# Reading a minibinder's interface with a SnoaL-like protein

The target is a SnoaL-like domain-containing protein from Collinsella: MRVPLAHRSPTEMTSAFVHALWEGDGLDWLVGATAEDFIWIALAEEESCLDRAQAQEVYLARRDSFRGFKIVDECFEETVPSGPLRVVAGKIEFEDGYQGEAPCMHTEYVTAVLHWEDDCREFVHLHTSISKPFRK

The starting design is a 77-residue minibinder: GREENIRLQKRVLRLSRERGMSLLEASYAATVAFLQANGILNEKTSMIGHTRLMEHGYSDEEAKEVLKRAQEIVAEA

Backbone model:
Amino acid sequence: MRVPLAHRSPTEMTSAFVHALWEGDGLDWLVGATAEDFIWIALAEEESCLDRAQAQEVYLARRDSFRGFKIVDECFEETVPSGPLRVVAGKIEFEDGYQGEAPCMHTEYVTAVLHWEDDCREFVHLHTSISKPFRK
Amino acid sequence: GREENIRLQKRVLRLSRERGMSLLEASYAATVAFLQANGILNEKTSMIGHTRLMEHGYSDEEAKEVLKRAQEIVAEA
């Protein structure tokens, strides 16, 4: 398992996870950095409440769409900054690279909850919700 | 256990949708259920949903009502 245990804060780990997801490399994270009871709540999906296996399946099916995104800005903050469960809230702004169309800007709001102990640093909850697209 | 956390979130999302909440609203209700079940729902984390709803165009009053409804559904579930 490739879990970045030693050198990252919950905020840095959340940023890395989101970047991996939006760069098309997120499957390794969904396999290796998530708890057995992980849930991803994602508004743009037919099934909005995805358990760990469902998240892997849906991500793999949609992977090419994620590879077309470019994150251009982000901010994250720990809202529960201590204890064995950490909460990180924030947002990213990204461009889609949709085939045959001019790129639109999107804002994706992110809430992540992580187990955070010496021997266990993994995501247990991810909530992503996209705003209406806009042009720059 | 762990399976109970998964079932809770899925149930809350489904109940919220059945009660006429939008997908966005129901999704925040499921997150509230998770935070509460794990003992990390507090003044700061309860405002995540309020703030996000306002960023999606809800008024202050609309966001308060959504979160009140979400908490009622979580208590029922």
């Amino acid at each position: 398992m490739r879990v970045p245990l030693a050198h990252r804060s919950p905020t840095e780990m959340t940023s890395a996870f989101v970047h991996a997801l939006w760069e098309g490399d997120g499957l390794d994270w969904l396999v290796g950095a998530t708890a057995e009871d992980f849930i991803w709540i994602a508004l743009a999906e037919e099934e909005s409440c995805l358990d760990r296996a469902q998240a892997q399946e849906v991500y793999l099916a949609r992977r090419d769409s994620f590879r077309g995104f470019k994150i251009v800005d982000e901010c994250f903050e720990e809202t529960v900054p201590s204890g064995p469960l950490r909460v990180v809230a924030g947002k990213i702004e990204f461009e889609d690279g949709y085939q045959g169309e001019a790129p639109c800007m999107h804002t994706e709001y992110v809430t992540a909850v992580l187990h955070w102990e010496d021997d266990c640093r993994e995501f247990v909850h991810l909530h992503t919700s996209i705003s209406k697209p806009f042009r720059k | 256990g762990r399976e109970e956390n998964i079932r809770l979130q899925k149930r809350v999302l489904r109940l919220s949708r059945e009660r006429g909440m939008s997908l966005l609203e129901a999704s925040y209700a499921a997150t509230v259920a998770f935070l509460q079940a794990n003992g990390i729902l507090n003044e700061k984390t309860s405002m995540i949903g309020h703030t996000r709803l306002m960023e999606h165009g809800y008024s202050d009053e609309e966001a308060k009502e959504v979160l009140k409804r979400a908490q009622e559904i979580v208590a029922e579930a």

The site is mostly β-strand, bordered by loops rich in acidic residues. The binder's first helix lies near target D37, I39 and D51, its second crosses target V113, H125 and H127, and its third reaches target T79, A89 and Y109.

Every structure and binding effect described here is a computational prediction, not a measurement. Each mutant is made from, and compared with, the parent sequence, meaning the best design so far.

## Helix 3 and the tip of helix 1

How does predicted affinity change with I to M at position 48 and E to K at position 55? Binder I48 rests on target T79 and A89, and binder E55 on target Y109. Predicted affinity falls, so the parent sequence stays. The methionine spreads onto target V87 and T111, while the lysine keeps the tyrosine contact. Touching more of the target is evidently not enough, though either mutation could be responsible.

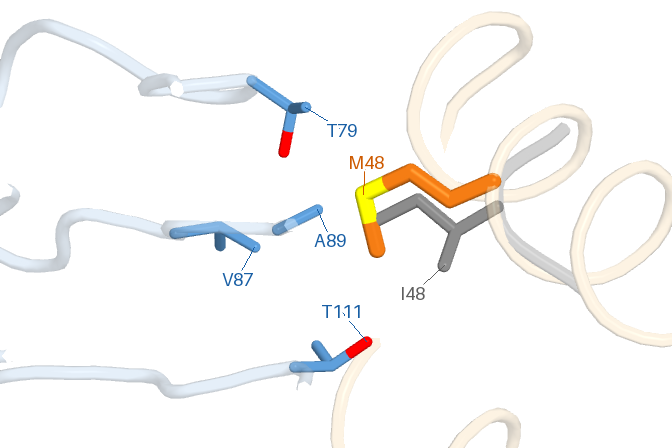
I to M at position 48 beside target T79, V87, A89 and T111, with the old side chain gray, the new one orange and target residues blue. Dashes in these pictures mark polar contacts in a single prediction; only those that persist from model to model count as bonds in the text.

Where does a mutant with R to N at position 2 and R to S at position 52 land? Binder R2 lies against target D37, while binder R52 touches target Y109 and hydrogen-bonds to the backbone of target G90. It is predicted to land below the parent sequence. The contacts with target D37 and Y109 survive, but the backbone bond goes. Serine may be too short to reach a polar partner here, although its effect is not isolated.

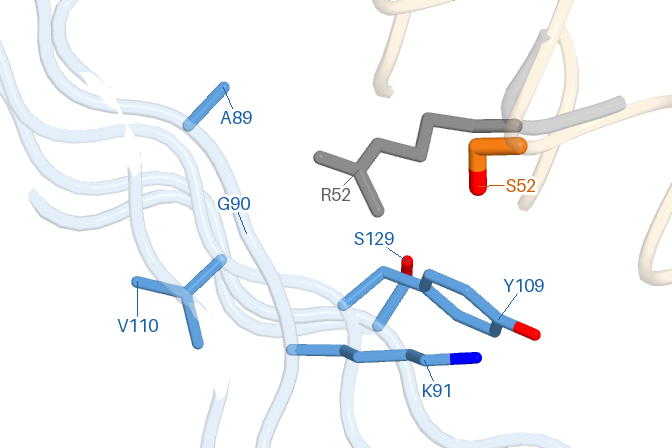
R to S at position 52, near target G90, Y109 and V110.

Can I order R to E at position 2 with I to V at position 48 without losing binding? The arginine touches target D37, and the isoleucine target T79 and A89. No, binding is predicted to drop. Both new residues keep those contacts, but the glutamate sits close to target E36. Charge repulsion, a looser fit from the smaller valine, or both could explain the loss.

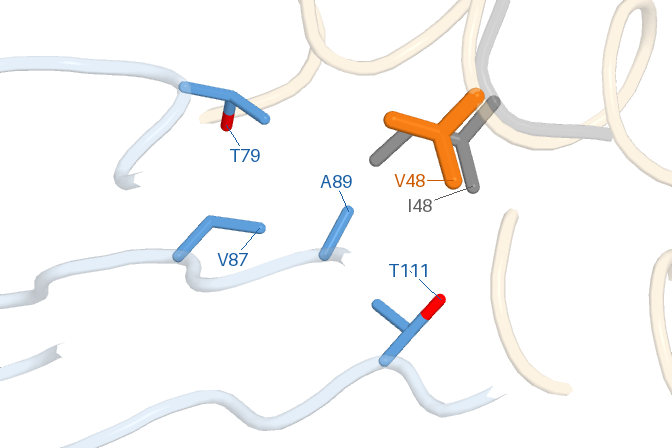
I to V at position 48, with target T79, V87, A89 and T111.

## Helix 2 and its neighbors

What happens to predicted affinity with F to L at position 34? Binder F34 nestles against target V113, V124 and H125. Predicted affinity falls sharply. The leucine finds no lasting contact, and binder Y28 loses its hydrogen bond to target S129. Leucine is hydrophobic too, so this patch probably needs the reach and flat face of the ring.

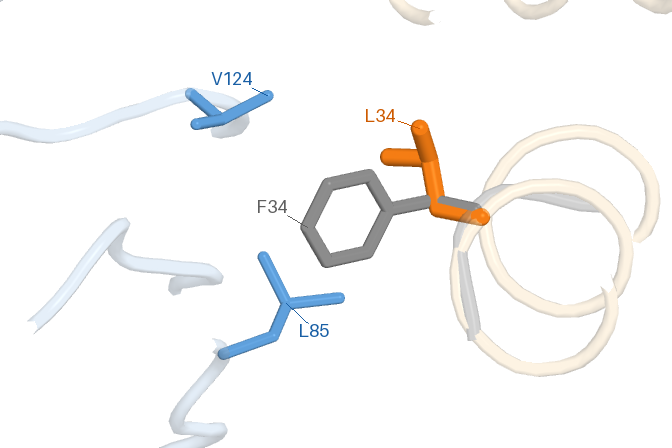
F to L at position 34 near target L85 and V124, with the old binder laid onto the new pose.

Where does F to L at position 34 land when paired with E to K at position 55? The phenylalanine touches target V113, V124 and H125, and the glutamate target Y109. The prediction puts it far below the parent sequence. The leucine keeps only target V113, the lysine stays on the tyrosine, and the binder shifts, bringing helix 1 against target H115. Losing the ring is probably sufficient to explain this.

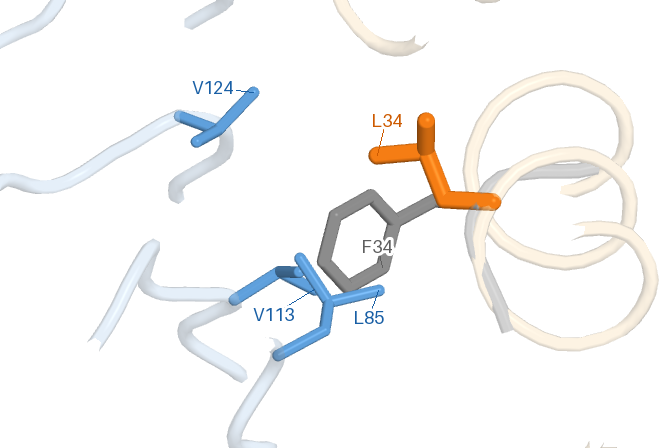
F to L at position 34 near target L85, V113 and V124, with the old binder overlaid on the new pose.

Can I order L to F at position 13 with L to Q at position 23 and keep binding? Binder L13 only grazes target S48 and C49, and binder L23 leans on target L43. Yes, predicted binding improves, and this becomes the parent sequence. The phenylalanine settles onto target S48 and C49, the glutamine hydrogen-bonds to that serine, and binder K10 gains a salt bridge to target D51. Filling a gap and adding a polar partner could both help.

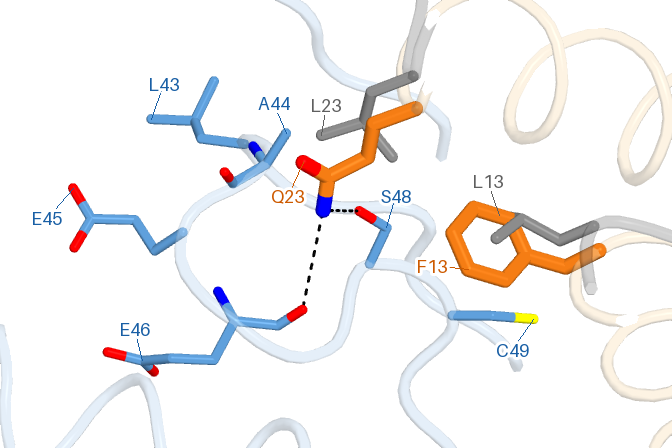
L to F at position 13 and L to Q at position 23, with target L43, E45, S48 and C49.

How does predicted affinity respond to F to Y at position 13 and F to D at position 34? The first ring covers target S48 and C49, the second target V113, V124 and H125. Predicted affinity falls steeply. The binder cannot be placed reliably, so there are no new contacts to read. The likeliest culprit is the aspartate, which offers a charge to a largely hydrophobic patch.

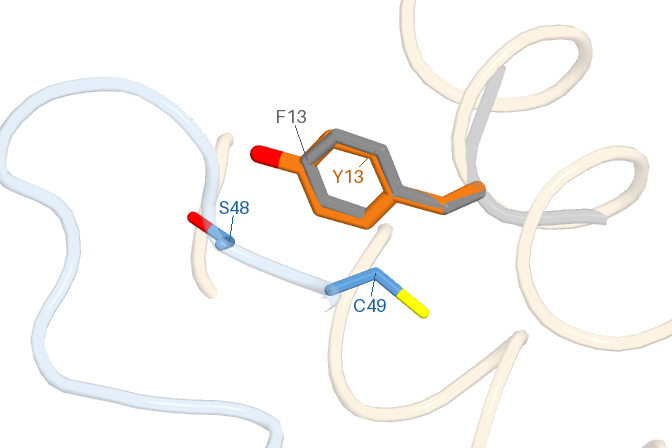
F to Y at position 13 beside target S48 and C49, with the mutant laid onto the earlier design's pose.

Where does L to V at position 35 land? Binder L35 makes only glancing contact with target V87 and V113. Its predicted place is below the parent sequence. The valine has no stable contact, and binder E55 loses a hydrogen bond to target Y109. Valine is shorter and less comfortable in a helix, so it may support this part of the binder less well.

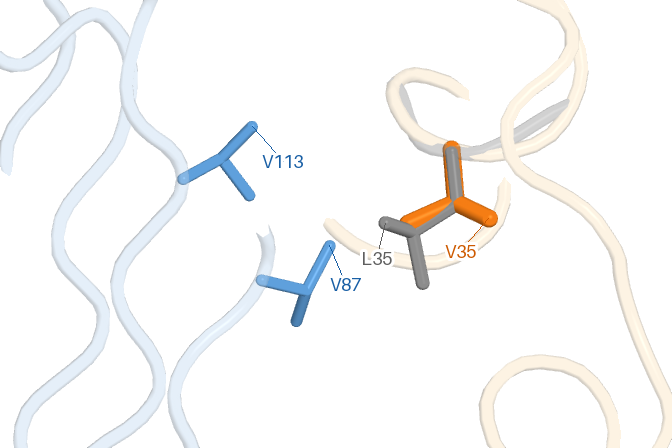
L to V at position 35, near target V87 and V113.

Is it safe to order I to M at position 6 with E to D at position 55? Binder I6 sits on target D37 and I39, and binder E55 hydrogen-bonds to target Y109. No, binding is expected to drop. The methionine adds target D51, but the aspartate touches the tyrosine without bonding to it, and binder R52 switches partners. The shorter acid may lack the necessary reach, though the methionine could share the blame.

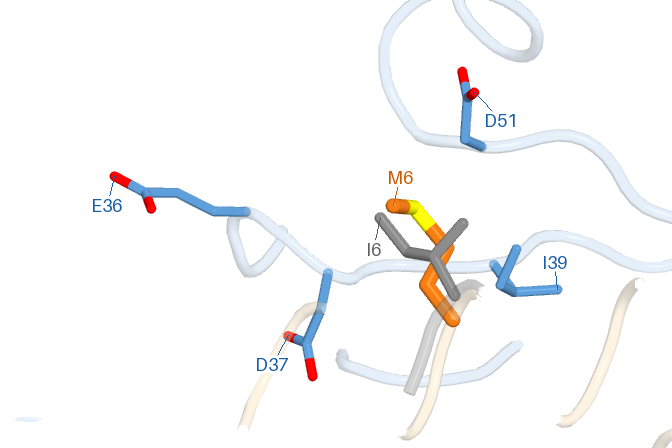
I to M at position 6, with target E36, D37, I39 and D51.

What do L to K at position 24 and F to Y at position 34 do to predicted affinity? Binder L24 hardly reaches target S129, while binder F34 lies on target V113, V124 and H125. Predicted affinity falls. The lysine gains a hydrogen bond to target S129, but the tyrosine loses target V124. An added hydroxyl may suit the valine patch poorly, although this pair cannot establish that.

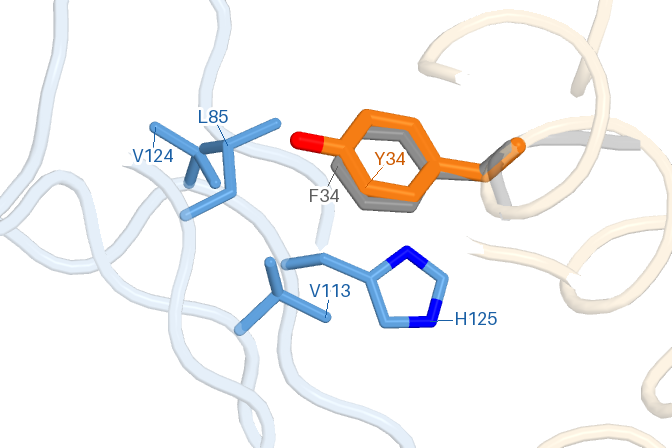
F to Y at position 34, among target L85, V113, V124 and H125.

## The acidic loop and the face of the sheet

Where does R to K at position 2 with K to E at position 44 land? Binder R2 now touches target E36 and D37, and binder K44 touches target T79. It is predicted to land above the parent sequence, and both mutations carry forward. The new lysine forms a salt bridge with target E36, the glutamate stays on target T79, and binder Q23 picks up target L43. Lysine suits an acidic loop, but the gain cannot be assigned to either mutation.

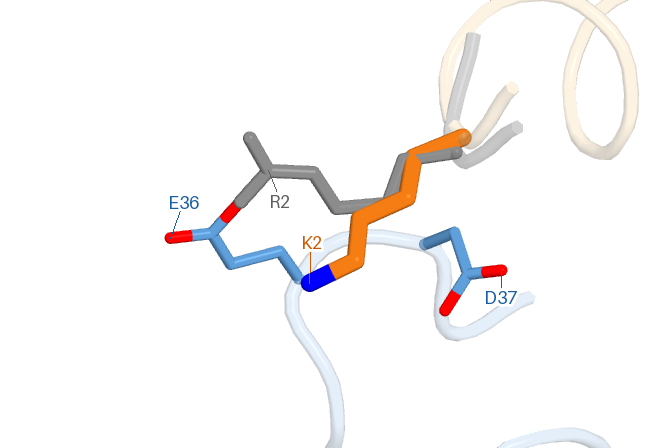
R to K at position 2, beside target E36 and D37.

Can I order I to V at position 48 alone without losing binding? Binder I48 fits against target T79, A89 and T111. No, predicted binding drops. The valine touches the same residues, while binder Y28 loses contact with target H127. The local contacts do not explain the loss, though a side chain one carbon smaller may fill the space less snugly.

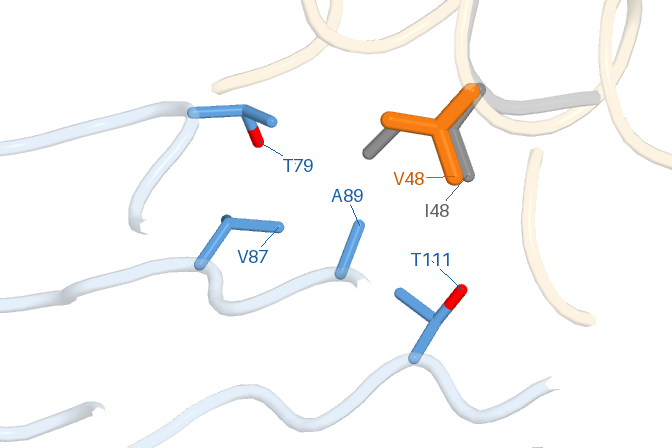
I to V at position 48, against target T79, V87, A89 and T111.

How does A to W at position 30 change predicted affinity? Binder A30 just brushes target I41 and C49. Predicted affinity falls a long way. The tryptophan reaches target I39, I41 and H125, but binder I6 and Q9 lose target I39, and binder Q9 loses its hydrogen bond to target H125. The bulky ring appears to make room for itself at the expense of helix 1.

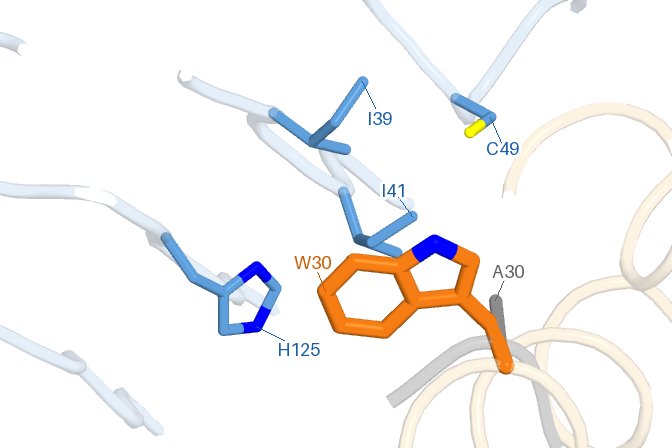
A to W at position 30, with target I39, I41, C49 and H125.

Where does R to Q at position 52 land? The arginine bonds to the backbone of target G90 and lies against target Y109. The prediction places this mutant above the parent sequence, which it replaces. The glutamine keeps the tyrosine contact and hydrogen-bonds to target T111 and the backbone of target V110, while binder H56 gains a bond to target S129. A mid-length amide, able to both donate and accept hydrogen bonds, seems to match this strand better.

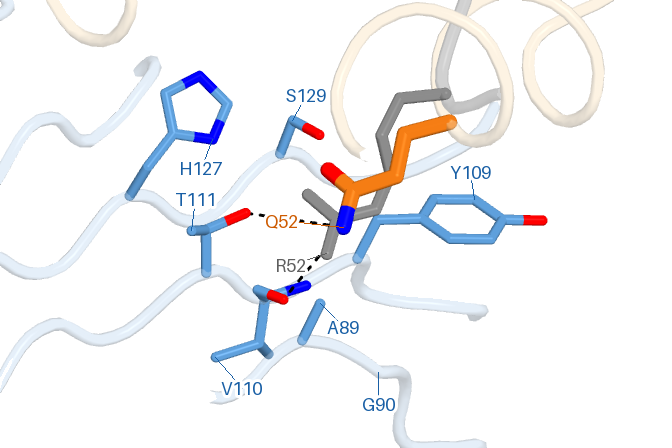
R to Q at position 52, near target G90, Y109, V110 and T111.

## Polar contacts around the interface

Can I order K to L at position 2 without worrying about binding? Binder K2 forms a salt bridge with target E36 and touches target D37. Yes, predicted binding holds about steady, though the parent sequence keeps its lysine. The leucine lies against both acids, and binder F13 adds target E47. The salt bridge therefore looks dispensable, perhaps because water competes for charges at this edge.

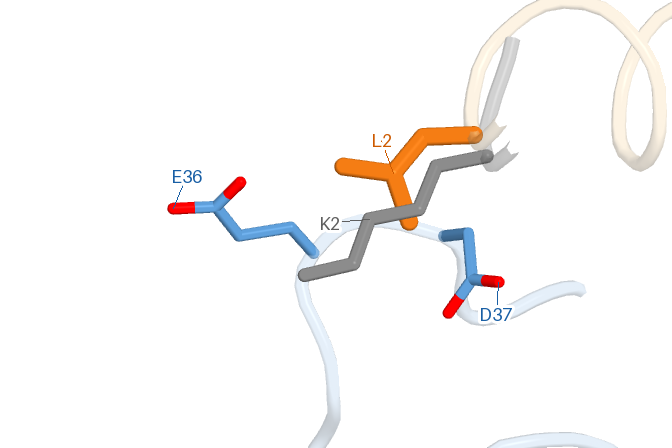
K to L at position 2, next to target E36 and D37.

What is the effect on predicted affinity of N to R at position 5 with L to I at position 24? Binder N5 scarcely meets target D37, and binder L24 now rests on target L43. Predicted affinity stays about level, and neither mutation is kept. The arginine makes a salt bridge with target D37, and the isoleucine preserves the leucine's contact. Unless the mutations offset each other, another charge pair on this loop seems to add little.

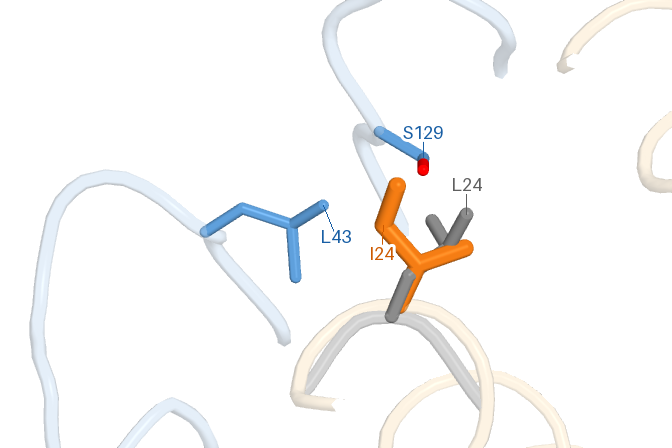
L to I at position 24, with target L43 and S129.

Where does K to Q at position 10 with Q to R at position 52 land? Binder K10 touches target C49, pairs with target D51 and hydrogen-bonds to target Q54, while binder Q52 bonds to target V110 and T111. It is predicted to land far below the parent sequence. The new glutamine bonds only to the backbone of target C49, and the arginine returns to target G90. Undoing the gain at position 52 probably explains part of the fall, and losing the salt bridge to target D51 may deepen it.

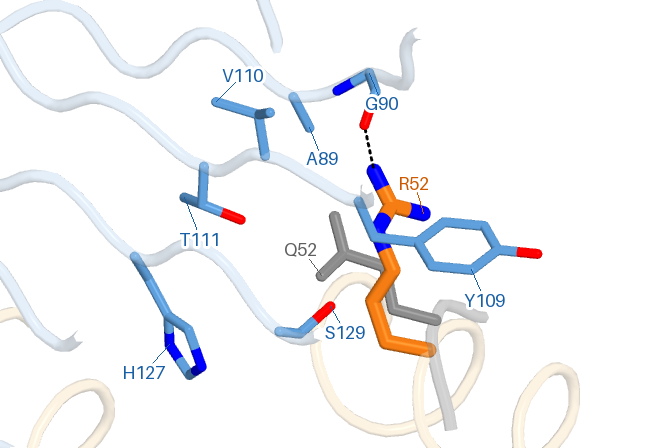
Q to R at position 52, near target G90, Y109, V110 and T111.

Can I order K to R at position 2 with Q to D at position 23 and keep binding? Binder K2 pairs with target E36, while binder Q23 touches target L43 and bonds to target S48 and the backbone of target E45. Yes, binding is expected to hold roughly steady, and the parent sequence stays. The arginine keeps the salt bridge, but the aspartate loses the glutamine's hydrogen bonds. They may matter little, or a new bond from binder K10 to the backbone of target C49 may compensate.

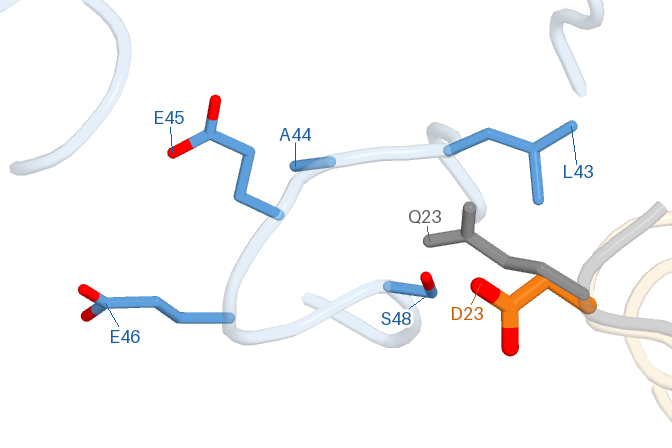
Q to D at position 23, beside target L43, A44, E45, E46 and S48.

## The whole interface

The best design carries R to K at position 2, L to F at position 13, L to Q at position 23, K to E at position 44 and R to Q at position 52. It is predicted to bind far better than the start, with a confidently modelled interface.

Its sequence is: GKEENIRLQKRVFRLSRERGMSQLEASYAATVAFLQANGILNEETSMIGHTQLMEHGYSDEEAKEVLKRAQEIVAEA

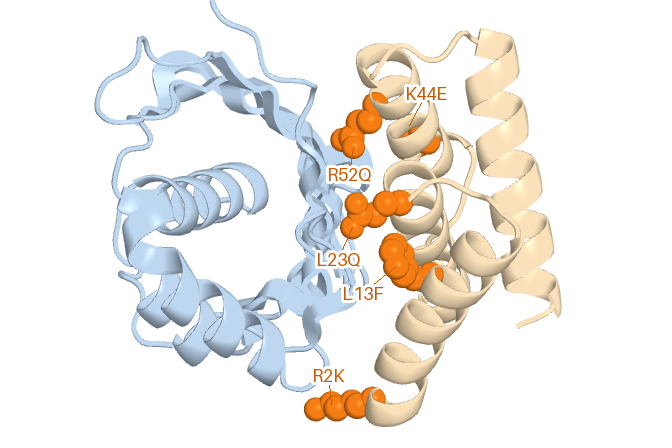
The final complex, with the target pale blue, the binder pale orange and side chains that differ from the start as orange spheres.

The predictions favor a closely fitted hydrophobic center, with binder F34 on target V113, V124 and H125, binder I48 on target T79, A89 and T111, and leucine retained at position 35. Beside it, they favor glutamine at position 52, bonding to the target strand at V110 and T111. Paired mutations also suggest keeping lysine at position 10 for target D51, phenylalanine at position 13 for target S48 and C49, and glutamate at position 55 for target Y109.

Binder positions 2, 5, 23 and 24 look more forgiving, though an acid at position 2 may be repelled by target E36. The clearest things to avoid, according to the predictions, are giving up the phenylalanine at position 34, trimming positions 35 or 48 to valine, and crowding a large ring into position 30.